# Redesigning a minibinder for a putative bacterial transcriptional regulator

The target, a putative bacterial transcriptional regulator: MSDRSTEPVKIEDEEELCCEDSHPSHSADVNAIPTEMLSVEKAQRLSEFLGFLADPNRLRILSILAAKEMCVGDLAAILEMNESAVSHQLRTLRAIRLVNFRKQGRHVFYSLQDRQILDFYRSAIEHIDTTT

The starting binder: SPPSTIARFALMSLGSNIDPNSLERPLDYLEEMLEAGPKDEDERLDHRALASEMLAKLYPRFEILAKRGKKEEAAALRARADRLRARYNQ

Folding the sequences together gives this model.
């Protein structure tokens, strides 16, 4: 009646194309929003963070630090990378607190800052291994 | 806010949207991080490295904005980014 701007459209999964008014909800909970659903804003932020991690050299650095604390020189040697490139990567990772450091004499040793990134990394590797 | 929190917000403010407001937000955070100031020289160099990477991602987006007819806005954003780059490289 009042909500009836007439549309001639009925489209159904396994049902008739919908009129506007008396159509039952598609699946019982279609209007329920889970409390875990990401907002558009948070989804965008998470996407950019994951894009930041989507760098093979950055991931290789993190994988070594997941196993052992290490200095720039040893990381560069193991990865066969330029020391300045490794130092740049470590500085950006420090800025966002994914890695931390400590000084011992003239050496600086790097380690993962928190366990959550380690758990994320391990879960992703397990997924890749099961798709080989 | 601590500088590490501002750095995380700066990184996470990079979006896929190409419009003046969305491109201003990461620049706002980079300026805020400078204003809060690093606690020491190591943190200053860390912030410089992060800013360098973020600005490198922003410049192509300014170019796209200009090609979409927003040339004055893109030029203003680029000028602001250039000044921030200079400040971080001191």

All structures and binding effects described here, however plausible, are computed predictions rather than measurements.

## S4E and L50Q

The binder's S4 rests against target R97, and its L50 against target A95. Does predicted binding survive S4E and L50Q intact?

No, it weakens, and the starting design remains the reference, the best so far. The variant finds no reliable placement. Polar glutamine may suit the small nonpolar A95 poorly, though either change could be responsible.

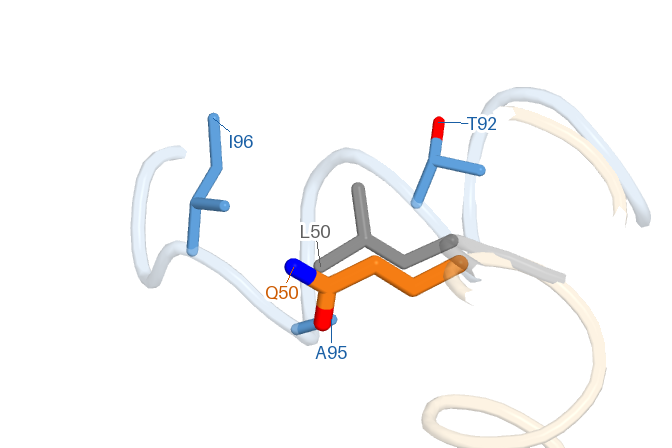
L50Q laid onto the earlier pose near target T92, A95 and I96, with the old side chain gray, the new one orange and target residues blue. These views use one predicted model apiece and draw its polar contacts as dashes; some don't hold up in repeat predictions, and the text doesn't count them.

## L14D and L50I

Binder L14 only grazes target E48, while L50 meets target A95. In predicted binding, is the L14D/L50I variant an improvement or a regression?

Neither; it performs on par and is set aside. D14 has no stable partner, but I50 still touches A95, suggesting that another branched hydrophobe can serve here. The binder shifts, gaining target F101 through D42 while S4 and R8 lose contacts with target R97 and I96, respectively.

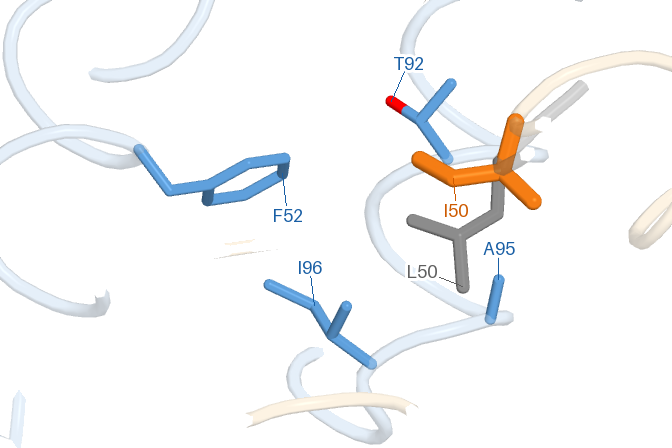
L50I with target F52, T92, A95 and I96.

## A7K and L11K

Binder A7 brushes target A95 and I96, and L11 lies against target F52 and I96. Could A7K and L11K weaken the interaction?

Unlikely; it is predicted to stay similar, so the reference stands. Neither lysine holds a contact, and the same S4 and R8 contacts disappear. In a shifted pose, binder R25 and H47 reach target Q44 and A95, perhaps compensating.

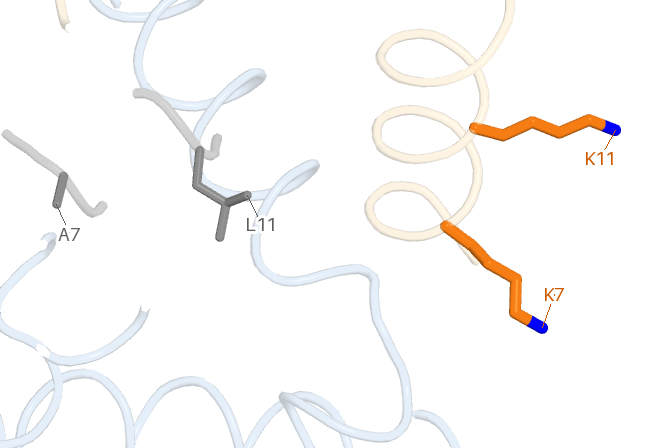
A7K and L11K, with the old binder laid onto the new pose and no target residue near enough to draw.

## A7L and L50M

A7L enlarges the alanine skimming target A95 and I96, and L50M replaces the leucine on A95. Is this variant predicted to bind less well than the reference?

Yes, less well, with no dependable pose. Both new residues are nonpolar, so shape may matter: leucine could crowd position 7, or flexible methionine could fit position 50 poorly.

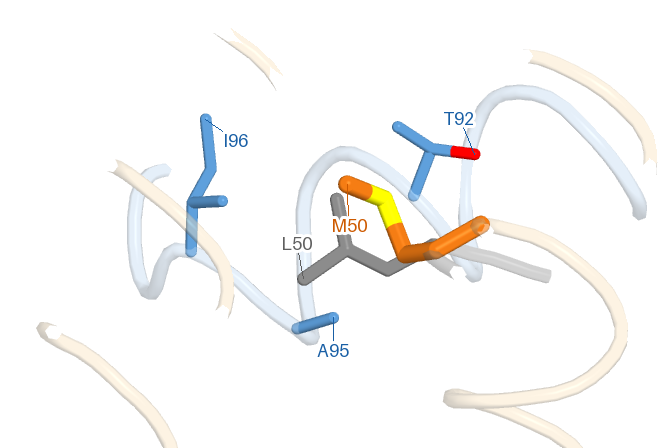
L50M with target T92, A95 and I96.

## L45D and D46E

Binder L45 leans on target R91. D46 forms salt bridges with target R91 and R94 and touches A95. Do L45D and D46E represent an improvement in predicted binding?

No, a regression, and the binder's placement becomes uncertain. Acids might seem natural beside arginines, but L45D removes a nonpolar surface for the arginine's stem, and D46E may overshoot the existing bridges.

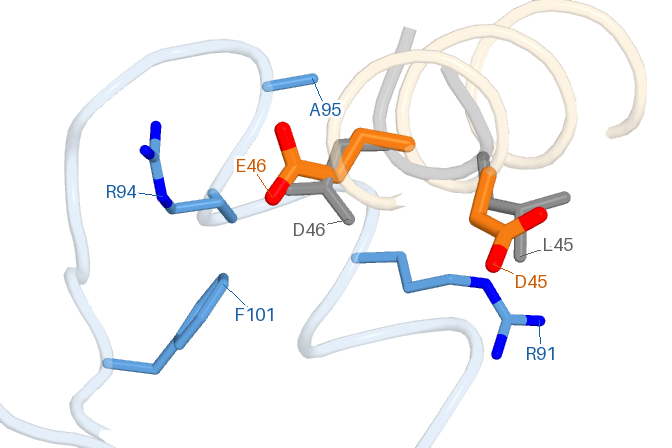
L45D and D46E with target R91, R94, A95 and F101.

## D42E and L45V

Binder D42 pairs with target K103, near the contact between L45 and target R91. Does modelled binding come through D42E and L45V intact?

No, it weakens, and no convincing pose emerges. Both changes preserve chemistry but alter reach, which may matter here. Valine is also less comfortable in a helix.

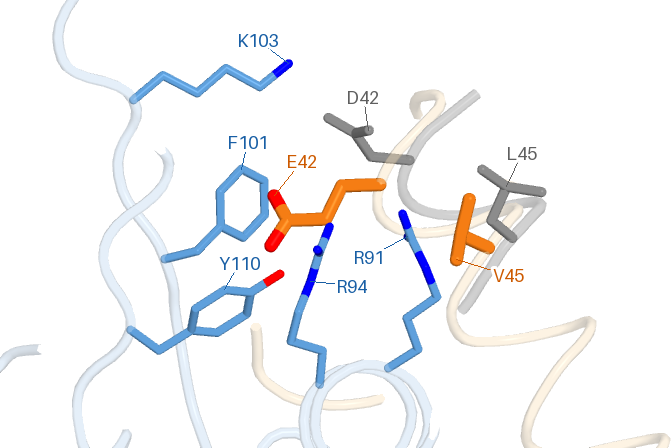
D42E and L45V laid onto the earlier pose near target R91, R94, F101, K103 and Y110.

## S4P and F9K

Binder S4 sits in a loop against target R97, while F9, in the first helix, has no lasting target contact. Is the S4P/F9K variant a predicted improvement or a regression?

A large improvement, and it becomes the reference. Neither new residue steadily touches the target, so contacts do not explain the gain. Proline might stiffen the loop, or lysine might suit position 9 better than an aromatic ring.

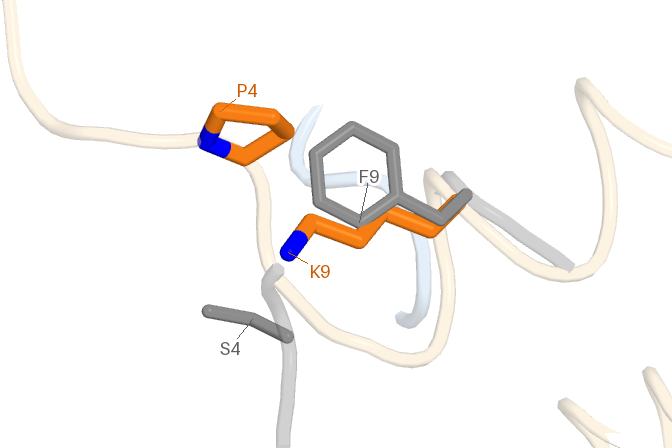
S4P and F9K, with the old binder laid onto the new pose and no target residue within drawing range.

## L11E and A49G

Binder L11 covers target F52 and I96, and A49 touches target R91. Could L11E and A49G weaken the interaction?

Yes, they are predicted to weaken it greatly, leaving no reliable pose. Glutamate is a poor partner for a hydrophobic patch, and glycine may loosen the third helix. Since L11K was tolerated earlier, losing leucine may not be the whole explanation.

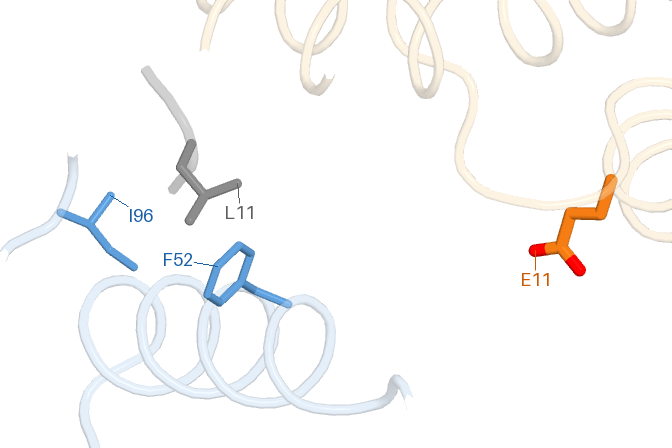
L11E laid onto the earlier pose beside target F52 and I96.

## S13M and L14R

Binder S13 has no steady partner, and L14 just reaches target E48. Is the S13M/L14R variant expected to bind less well than the reference?

Yes, far less well. Neither new side chain engages the target. The binder moves, A7 leaves target A95, and L11 leaves target F52 and I96. The cost may lie in displacing the first helix without gaining replacement contacts.

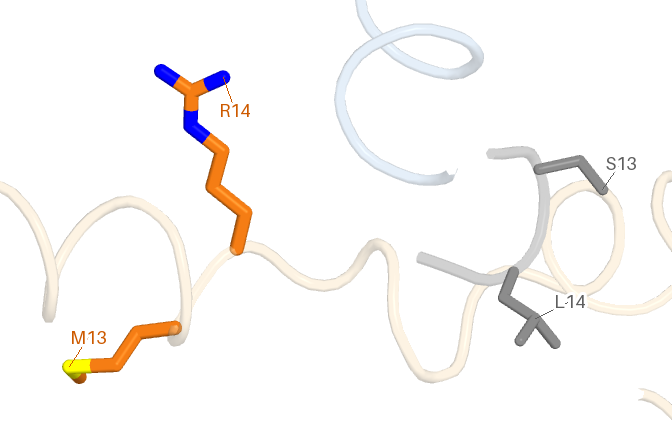
S13M and L14R, with the old binder laid onto the new pose and no target residue close enough to show.

## L45R and S52L

Binder L45 rests on target R91, and S52 lightly brushes target H88. Do L45R and S52L improve predicted binding?

No, it regresses. The binder's R45 still lies against R91, but this brings two positive charges together, a likely penalty. L52 finds no lasting contact to offset it.

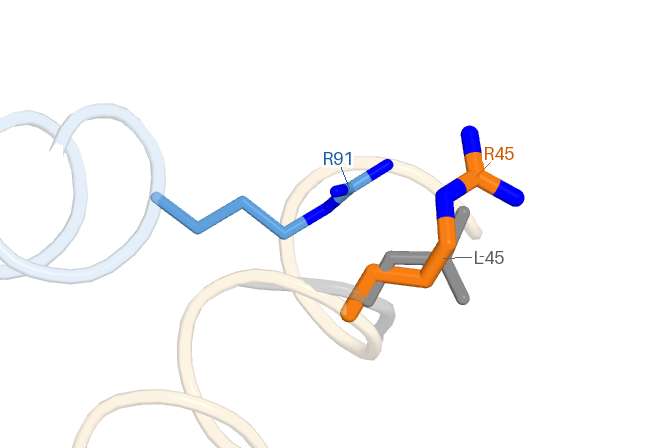
L45R beside target R91.

## D42F and S52Y

In the reference, binder D42 bridges to target K103, touches F101 and makes a backbone hydrogen bond with R94. Binder S52 skims target H88. Does predicted binding survive D42F and S52Y?

No, it weakens sharply, with no trustworthy placement. Phenylalanine cannot form the salt bridge, and either ring may be too bulky for its site.

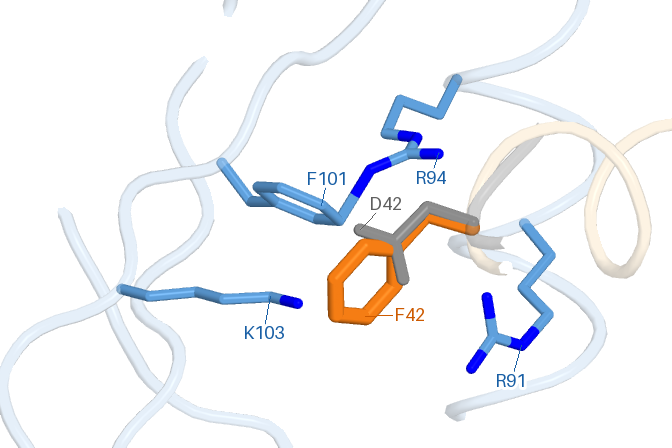
D42F laid onto the earlier pose near target R91, R94, F101 and K103.

## P3S and S52A

Binder P3 is a loop residue with no stable target contact, and S52 sits at the edge of target H88. Are P3S and S52A a predicted step forward or back?

Forward, giving a new reference. Neither new residue holds a target contact, but binder D42 gains a salt bridge to target R91, while A7 loses target A95. The benefit may be indirect, perhaps through alanine's preference for helices.

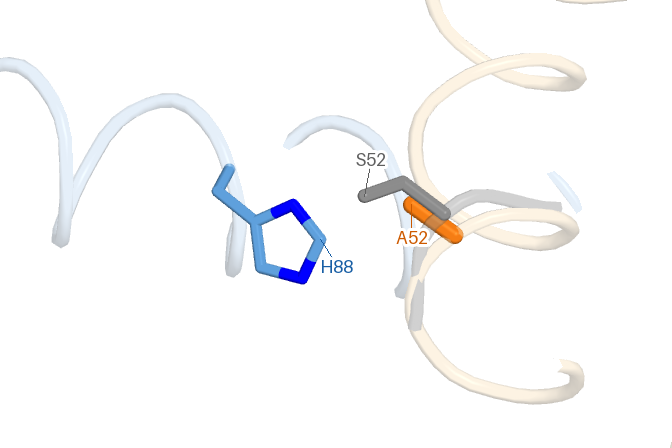
S52A near target H88.

## L14F and E53D

Binder L14 makes only glancing contact with target E48, and E53 forms a salt bridge with target R58. Could L14F and E53D weaken the interaction?

Unlikely; they are predicted to strengthen it, and both carry forward into the new reference. F14 meets target F52. D53 keeps the R58 bridge and now nestles against target H88 and T92, hydrogen bonding to both, while binder A49 also reaches H88.

These gains apparently outweigh some costs: binder R8 leaves target I96 and approaches the like-charged target R45, which binder M12 no longer touches. The aromatic ring and the shorter acid may both contribute.

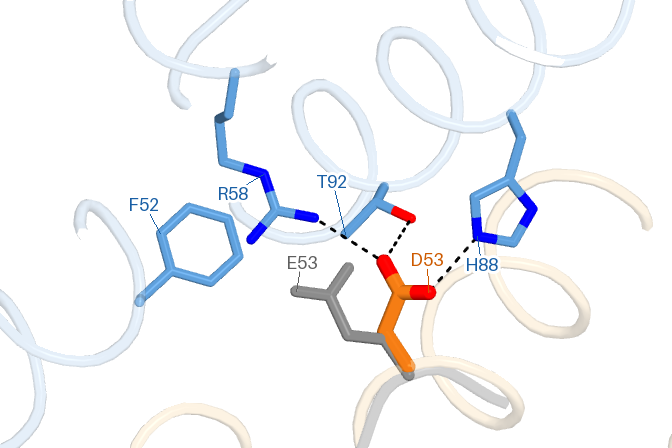
E53D with target F52, R58, H88 and T92.

## I6L and L45Y

Binder I6 has no consistent target contact, whereas L45 lies along target R91. Is the I6L/L45Y variant predicted to bind less well than the reference?

Yes, much less well, and its pose is unreliable. Tyrosine may be too large beside R91. Every replacement of L45 so far has accompanied a predicted loss, although none was tested alone.

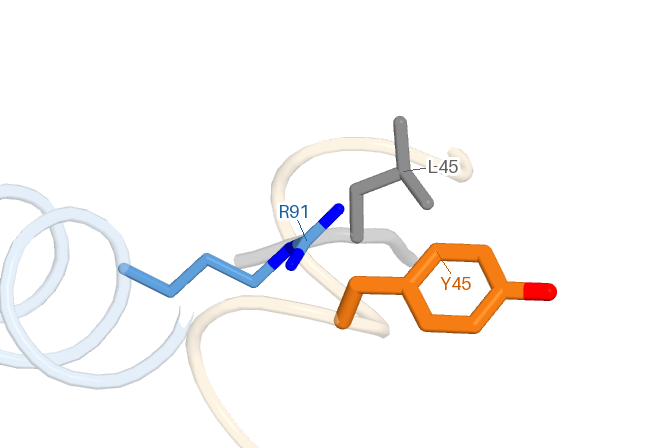
L45Y beside target R91.

## M12D and L50E

Binder M12 now just grazes target E48, and L50 sits against target A95 and I96. Do M12D and L50E represent a gain in predicted binding?

No, a severe regression, with no credible pose. Aspartate could be repelled by E48, and glutamate would probably pay to shed water against the nonpolar A95 and I96.

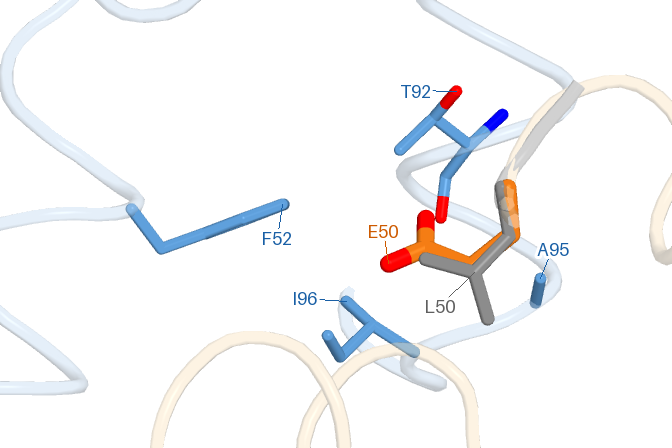
L50E laid onto the earlier pose near target F52, T92, A95 and I96.

## F14K and D42E

Binder F14 meets target F52, while D42 bridges target R91 and K103 and touches F101. Does computed binding survive F14K and D42E intact?

No, it falls steeply, and the binder adopts a different pose. K14 has no stable partner. E42 bridges target R91 and R94 but gives up K103 and F101. Losing the aromatic contact and lengthening the acid could each be responsible.

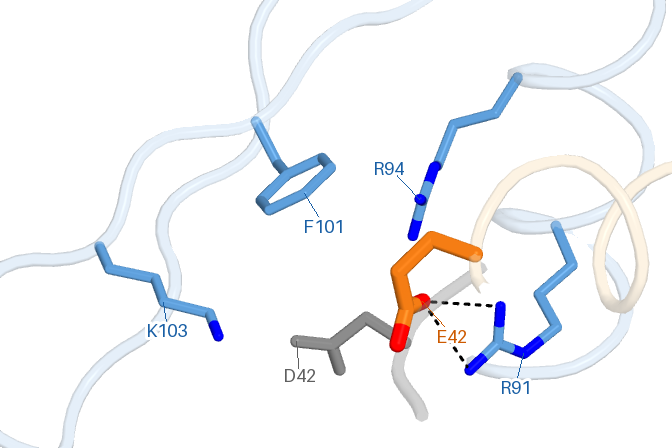
D42E with target R91, R94, F101 and K103.

## What this target wants from a binder

The best design carries P3S, S4P, F9K, L14F, S52A and E53D, and is predicted to bind far better than the start, with a confidently modelled interface.

Its sequence: SPSPTIARKALMSFGSNIDPNSLERPLDYLEEMLEAGPKDEDERLDHRALAADMLAKLYPRFEILAKRGKKEEAAALRARADRLRARYNQ

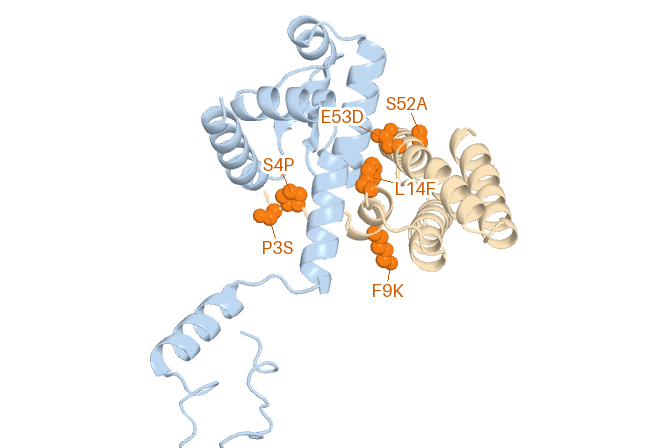
The final complex, with the target pale blue, the binder pale orange and side chains that differ from the start as orange spheres.

Because changes came in pairs, individual preferences are inferences. The predictions favor aspartates along the binder's third helix: D42 for target R91 and K103, D46 for target R91 and R94, and D53 for target R58, H88 and T92. Between them, they favor leucine at 45 and alanine at 49 against target R91, and a branched hydrophobe at 50 against target A95 and I96.

Along the first helix, they favor L11 and F14 on the hydrophobic patch around target F52, with A7 beside target I96. Binder S3, P4, K9 and A52 accompany predicted gains without steady contacts of their own.

The predictions argue against longer acids at binder positions 42 and 46, replacing L45, polar residues at 50, bulk at 52 and positive charge at 14.